Design review of a minibinder against a bacterial aminotransferase

A phenylalanine in a short helix is the landmark of this site on the target, a bacterial aminotransferase. Valine, proline and isoleucine lie close by, with polar and charged residues around them. All structures and changes in binding described here were predicted by computation, and none was measured.

Target sequence: MNTPAQLALADMLRAEPEHYLALPDFYRQKRDILVNALNESRLEILPCEGTYFLLVDYSEVSTLDDVEFCQWLTQEHGVAAIPLSVFCADPFPHKLIRLCFAKKESTLLAAAERLRQL

Starting binder sequence: SMEEKLKLAKFINSLDIKFEDKVDLIEIVYESRTREELIERLKEAIKEKEKTDKELAEKIKEVLKEAEKN

The two are predicted to dock like this:
Amino acid sequence: MNTPAQLALADMLRAEPEHYLALPDFYRQKRDILVNALNESRLEILPCEGTYFLLVDYSEVSTLDDVEFCQWLTQEHGVAAIPLSVFCADPFPHKLIRLCFAKKESTLLAAAERLRQL
Amino acid sequence: SMEEKLKLAKFINSLDIKFEDKVDLIEIVYESRTREELIERLKEAIKEKEKTDKELAEKIKEVLKEAEKN
């Protein structure tokens, strides 16, 4: 059960509301590219009131710590992600990463193909 | 190295800058495949921000200094 970490992340997001309120609707199409791929994978999208990123649990894919998983994801699959432990106090025993969809559609489609296979 | 990236990312998170700027810089750290690429991308960010946000540009220079440490 990871409820405390989810609450801490939600609090951090609420502290930066002005950027989330201004996010243009055209990012919805880009978000859907990643969401559709993640739904076909073993990756789990967690509920989050973010704007242009997705919070993802990768525990079904890998036992690596989130920092190592993000490094692997970038090096082997070309998908950039941020490990959530960066934003949280130590220890952070959760398998959570942040994926950003504010990128070119061609980049997102390539990432989606890779993510779908995880 | 992964330990170096984590240390740098936590350094960025400790800066007194907007959360979106922290995320942008941390993303550069994890996207870069080599220290040389990281340094070059940080230098580019400094040049870009010097025109629009000098205070942020100075903070990115602090990040660059940390990245150049062995």

The 70-residue starting binder had no reliably modelled position on the target. Each mutant was made from the current lead, initially this design, and compared with it. All swaps were in the binder.

1. The swaps N13E and F19D put acidic side chains into the first and second helices, and predicted affinity decreased. Neither version docked convincingly, so no contact explained the loss. Both swaps were dropped.

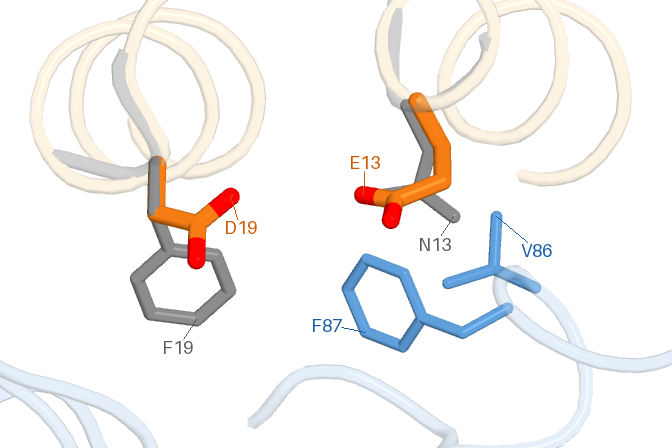
N13E and F19D near target Val86 and Phe87, with the old binder laid onto the new pose, old side chains in gray, new ones in orange and target residues in blue. Each close-up shows one of several predicted models, with close polar atoms joined by dashes; only those that persist from model to model count as bonds in the text.

2. Combining L6F and A9R in the first helix with R33K in a loop lowered predicted affinity. The helix received bulkier side chains while the loop kept its positive charge. With the binding position still uncertain, the cause could not be traced, and the starting design stayed.

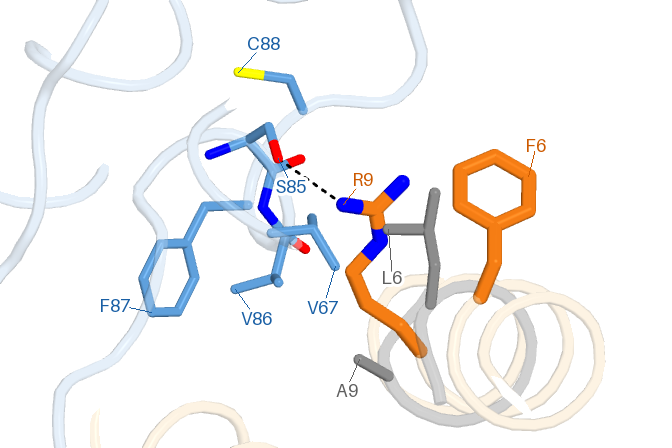
A9R and L6F beside target Val67, Ser85, Val86, Phe87 and Cys88.

3. L6D left predicted affinity about the same. It exchanged a hydrophobic side chain in the first helix for a small acid, but there was no dependable interface in which to judge that chemistry. It was not kept.

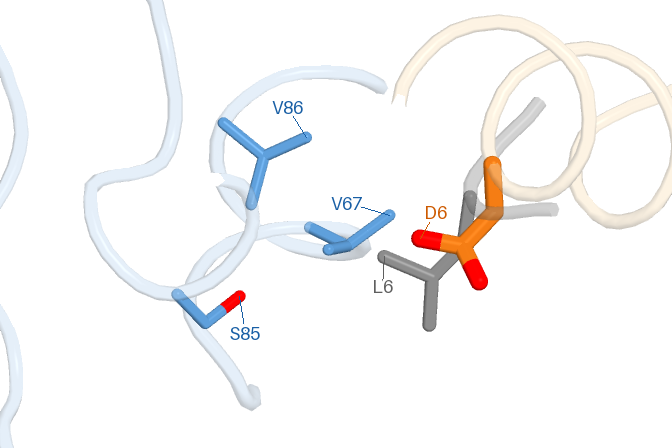
L6D with target Val67, Ser85 and Val86.

4. With K5R, also in the first helix, predicted affinity was essentially unchanged. One long, positive side chain replaced another, and the binder still found no settled position. The starting design remained the current lead.

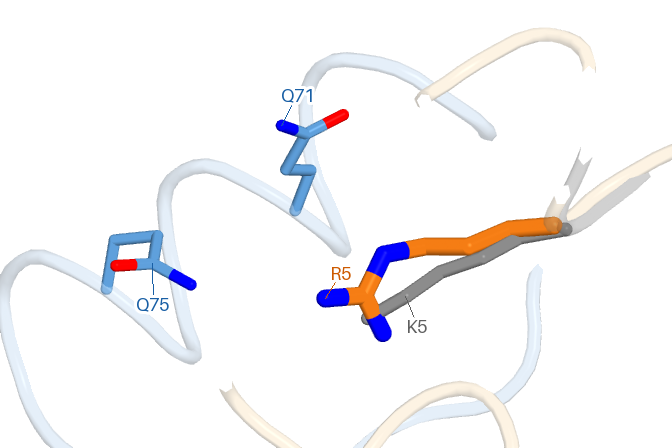
K5R near target Gln71 and Gln75.

5. E3F, E27Q and Y30F together increased predicted affinity. A credible binding position now emerged. In the binder's second helix, Gln27 rested against target Ile82, and Phe30 lay on target Pro83 and Val86, while Phe3, near the binder's N-terminus, made no lasting contact. Removing a charge and a hydroxyl plausibly made the helix a better match for this nonpolar patch, though no swap was tested alone. This mutant became the current lead.

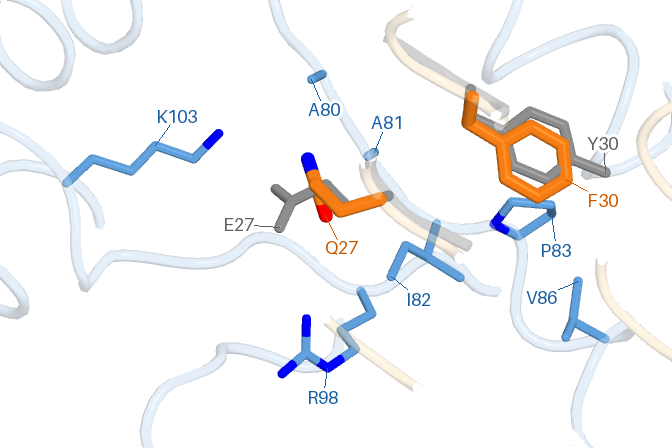
Y30F and E27Q with target Ala80, Ile82, Pro83 and Val86 among the surrounding residues.

6. The next mutant carried L6M and A9G, and predicted affinity rose. Binder Leu6 had touched target Val67 and Val86; methionine kept these contacts and also reached Ser85. Binder Ala9 had sat against target Val86, which glycine only grazed. A flexible side chain and a smaller neighbor may have let the first helix settle more comfortably, but their shares could not be separated. Both were carried forward.

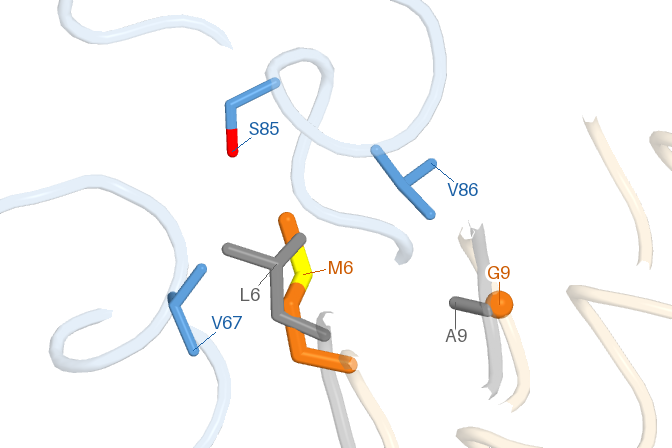
L6M and A9G facing target Val67, Ser85 and Val86.

7. Q27R and E31M, in the second helix, decreased predicted affinity sharply. Binder Gln27 had contacted target Ile82, while binder Glu31 had touched target Ala80 and formed a salt bridge with Lys103. The mutant no longer docked reliably. Removing an acid and adding a base near that lysine may have turned attraction into repulsion, although either swap could have been responsible. Neither was retained.

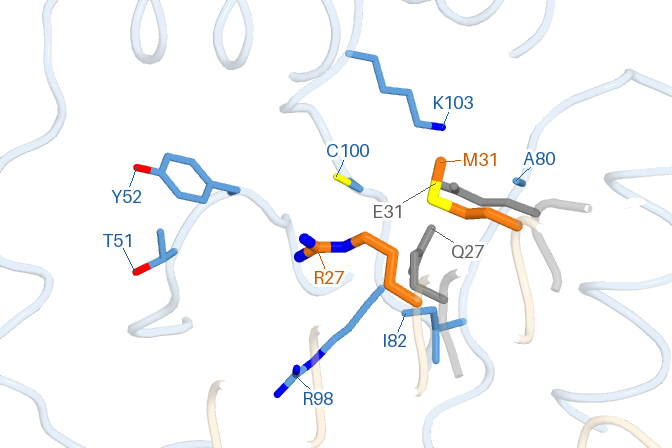
Q27R and E31M near target Ala80, Ile82, Arg98 and Lys103.

8. Predicted affinity fell with the single swap I26T in the second helix. Threonine touched the same target residues as isoleucine, namely Ile82, Val86 and Phe87, and binder Val23 even gained contact with target Phe53. The likely cost was a smaller side chain that brought a hydroxyl into a hydrophobic cluster. The current lead kept Ile26.

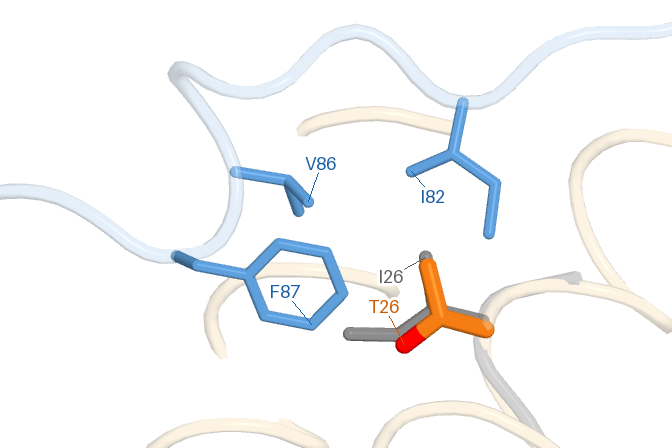
I26T against target Ile82, Val86 and Phe87.

9. K10R, F19I and R33A were tried together and reduced predicted affinity. In the first helix, binder Arg10 preserved lysine's contact with target Val86 and its hydrogen bonds to the backbone of Ser85 and Cys88, but lost the salt bridge to Asp90. Binder Ile19 still touched target Met12 but, unlike phenylalanine, missed Phe87. Neither residue at binder position 33 engaged the target consistently. Elsewhere, binder Phe30 picked up target Ile82, and binder Val23 left target Arg98. The missing salt bridge and aromatic contact were both plausible causes, and the mutant was set aside.

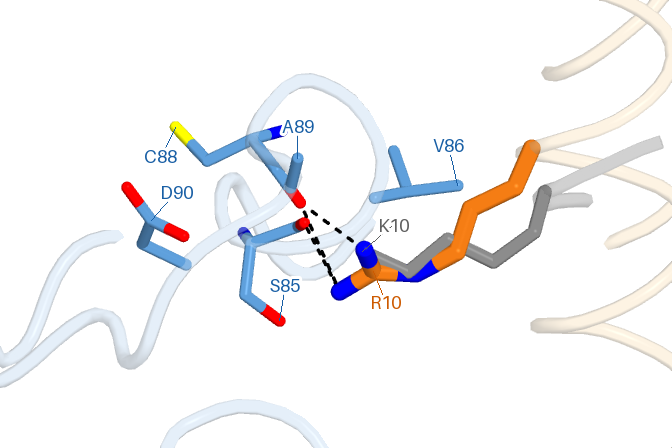
K10R with target Ser85, Val86, Cys88 and Asp90.

10. For M2Y, N13H and Q27Y, predicted affinity decreased. Binder Tyr2 kept methionine's contacts with target Val67 and Gln71, and binder His13 stayed on target Phe87 as asparagine had. Binder Tyr27 extended beyond target Ile82 to Ala80, Cys100 and Lys103, hydrogen bonding to the lysine, while binder Val23 shifted from target Arg98 to Phe53. The broader interface did not explain the decline, and all three swaps were discarded.

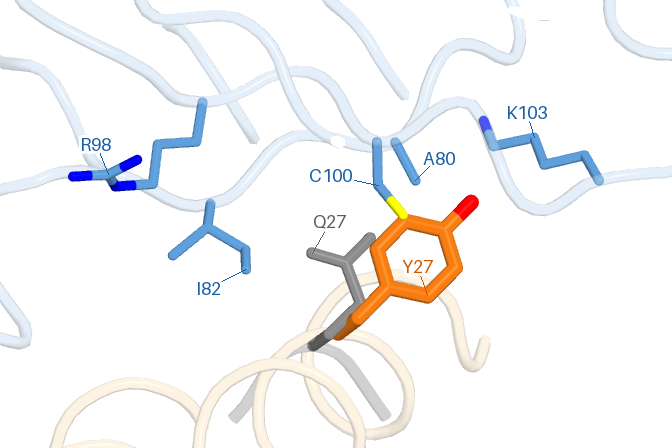
Q27Y among target Ala80, Ile82, Arg98, Cys100 and Lys103.

11. F19L, I26P and E31M, all in the second helix, produced a large decrease in predicted affinity. No reliable binding position remained. Previously, binder Phe19 had contacted target Met12 and Phe87, binder Ile26 had sat in the hydrophobic cluster, and binder Glu31 had paired with target Lys103. Proline tends to disrupt a helix, making it an obvious suspect, but E31M had also been part of the steep drop in mutant 7. The current lead was unchanged.

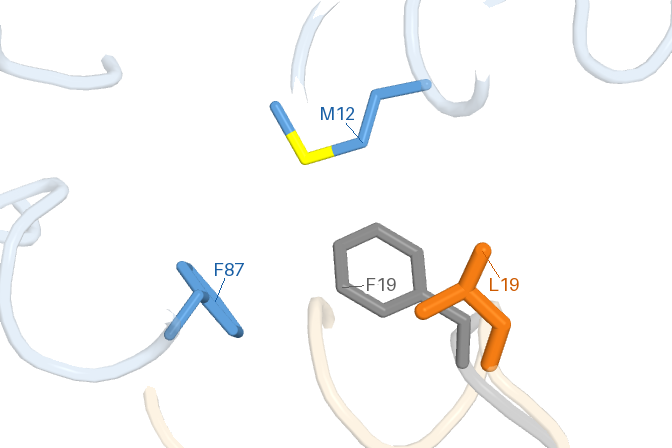
F19L near target Met12 and Phe87, with the mutant laid onto the earlier design's pose.

12. M6F, V23H and I26M left predicted affinity roughly level. Binder Phe6 and Met26 touched the same target residues as their predecessors. Binder His23 kept target Arg98 but traded Phe87 for Phe53 and Ile82. Binder Phe30 also gained target Ile82 as binder Gln27 lost it, binder Met2 left target Val67, and the salt bridge from binder Lys10 to target Asp90 disappeared. Gains and losses may have cancelled. The result suggested that another sizeable hydrophobe could serve at position 26, but the mutant was not adopted.

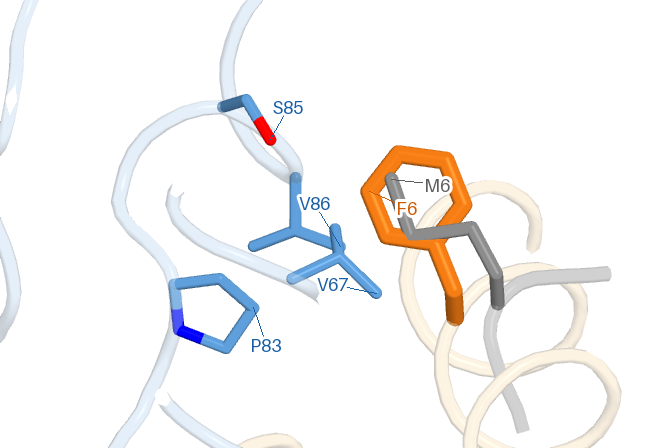
M6F beside target Val67, Pro83, Ser85 and Val86.

13. K5Q alone increased predicted affinity. Binder Lys5 had made no persistent contact, whereas glutamine lay against target Gln71 and hydrogen bonded to it. An amide can both donate and accept hydrogen bonds, which probably suited a glutamine partner. Farther away, binder Arg33 gained a hydrogen bond to the backbone of target Thr74. This mutant became the current lead.

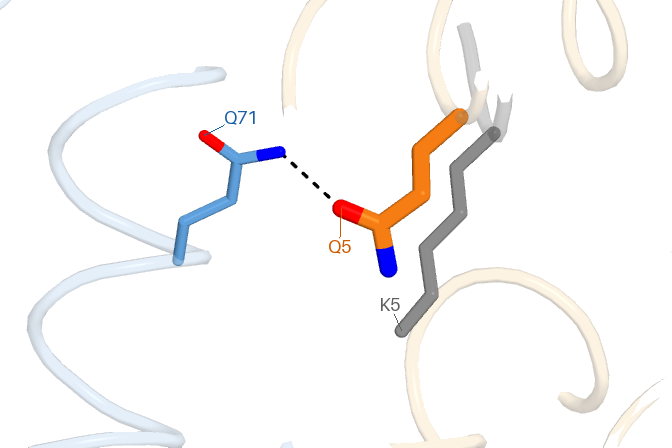
K5Q next to target Gln71.

14. With M6D, predicted affinity went up. Binder Met6 had by then been touching target Val67, Pro83, Ser85 and Val86, and aspartate retained only Val67. Binder Met2 also lost target Gln71. However, binder Phe30 regained target Val86 and formed a backbone hydrogen bond to Thr74, so the shorter residue may have let the second helix seat better. Aspartate here had made no difference in mutant 3, perhaps because that binder had no stable interface to refine. The swap was kept.

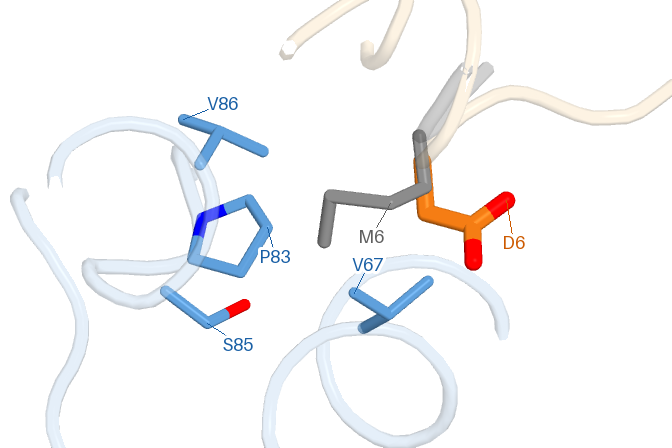
M6D with target Val67, Pro83, Ser85 and Val86.

15. Pairing L8I with V23T raised predicted affinity. Binder position 8, in the first helix, had no regular target contact before or after. In the second helix, binder Thr23 touched target Phe87 and Arg98 just as valine had, while binder Gln27 lost target Ile82. Threonine has valine's branched shape, and its hydroxyl might suit a spot bordering an arginine, but the contacts did not account for the gain or assign it to either swap. Both entered the current lead.

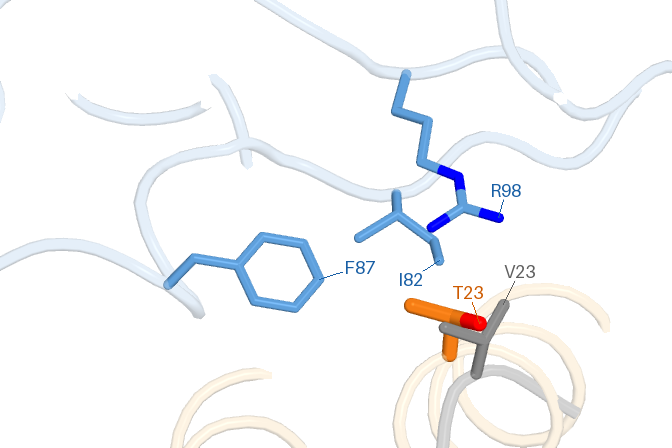
V23T near target Ile82, Phe87 and Arg98.

16. F30Q and R33K decreased predicted affinity greatly. Binder Phe30 had covered target Cys70, Pro83 and Val86, with a backbone hydrogen bond to Thr74. Binder Arg33 had lain against target Gln75 and hydrogen bonded to the backbone of Thr74 and Gln75. The mutant lost its defined position on the target. Glutamine probably covered the nonpolar patch poorly, and lysine offers fewer hydrogen bond donors than arginine, but the two effects were not separated. Both swaps were dropped.

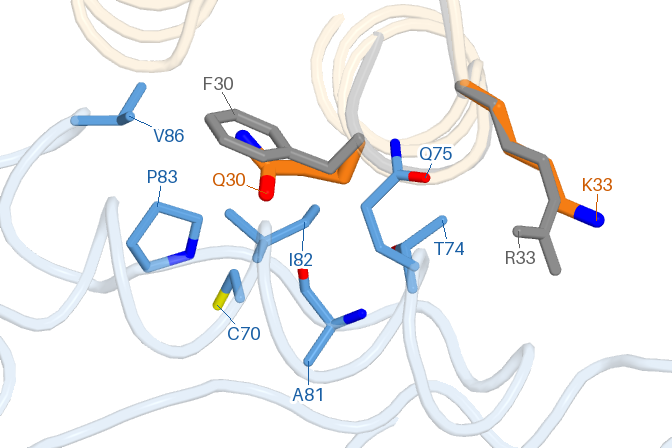
F30Q and R33K near target Cys70, Thr74, Gln75, Pro83 and Val86, with the mutant laid onto the earlier design's pose.

Mutant 15 was the best design overall, with a confidently modelled interface and far higher predicted affinity than the start. It carried E3F, K5Q, L6D, L8I, A9G, V23T, E27Q and Y30F.

Final binder sequence: SMFEQDKIGKFINSLDIKFEDKTDLIQIVFESRTREELIERLKEAIKEKEKTDKELAEKIKEVLKEAEKN

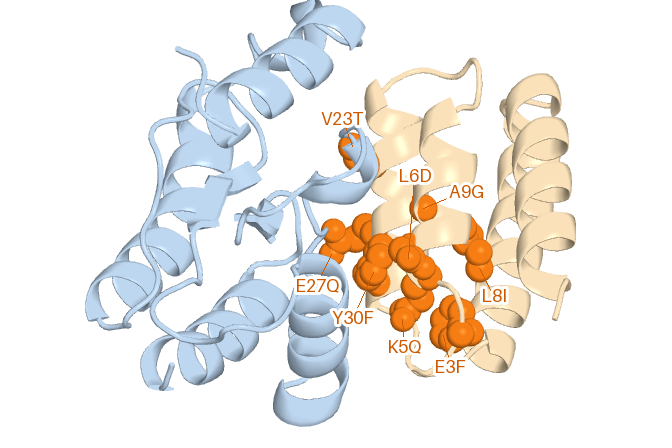
The whole final complex, with the target in pale blue, the binder in pale orange and side chains that differ from the start as orange spheres.

The predictions favored a second helix that covered the target's Ile82, Pro83, Val86 and Phe87 with nonpolar side chains. That meant phenylalanine at binder position 30, a sizeable hydrophobe at 26, and phenylalanine at 19, which spanned target Met12, Ala15, Glu16 and Phe87. Of these positions, only 26 was tested alone in a docked binder.

Around that core, the predictions favored polar partners: glutamine at binder position 5 for target Gln71, lysine at 10 for Asp90, and arginine at 33 for the backbone of Thr74 and Gln75. The best design also placed binder Glu20 against target His19 and a small threonine at 23 beside target Arg98. A short aspartate was preferred to methionine at 6, despite touching less of the target.

The modelled results argued against threonine at binder position 26 and, with less certainty because the swaps came in groups, against proline in the second helix, a polar residue at 30, or giving up the ring at 19. Keeping binder Glu31 also looked prudent, although its salt bridge to target Lys103 was absent from the final model. Extra bulk at the margins brought no predicted benefit in the combinations tried, even when it added contacts.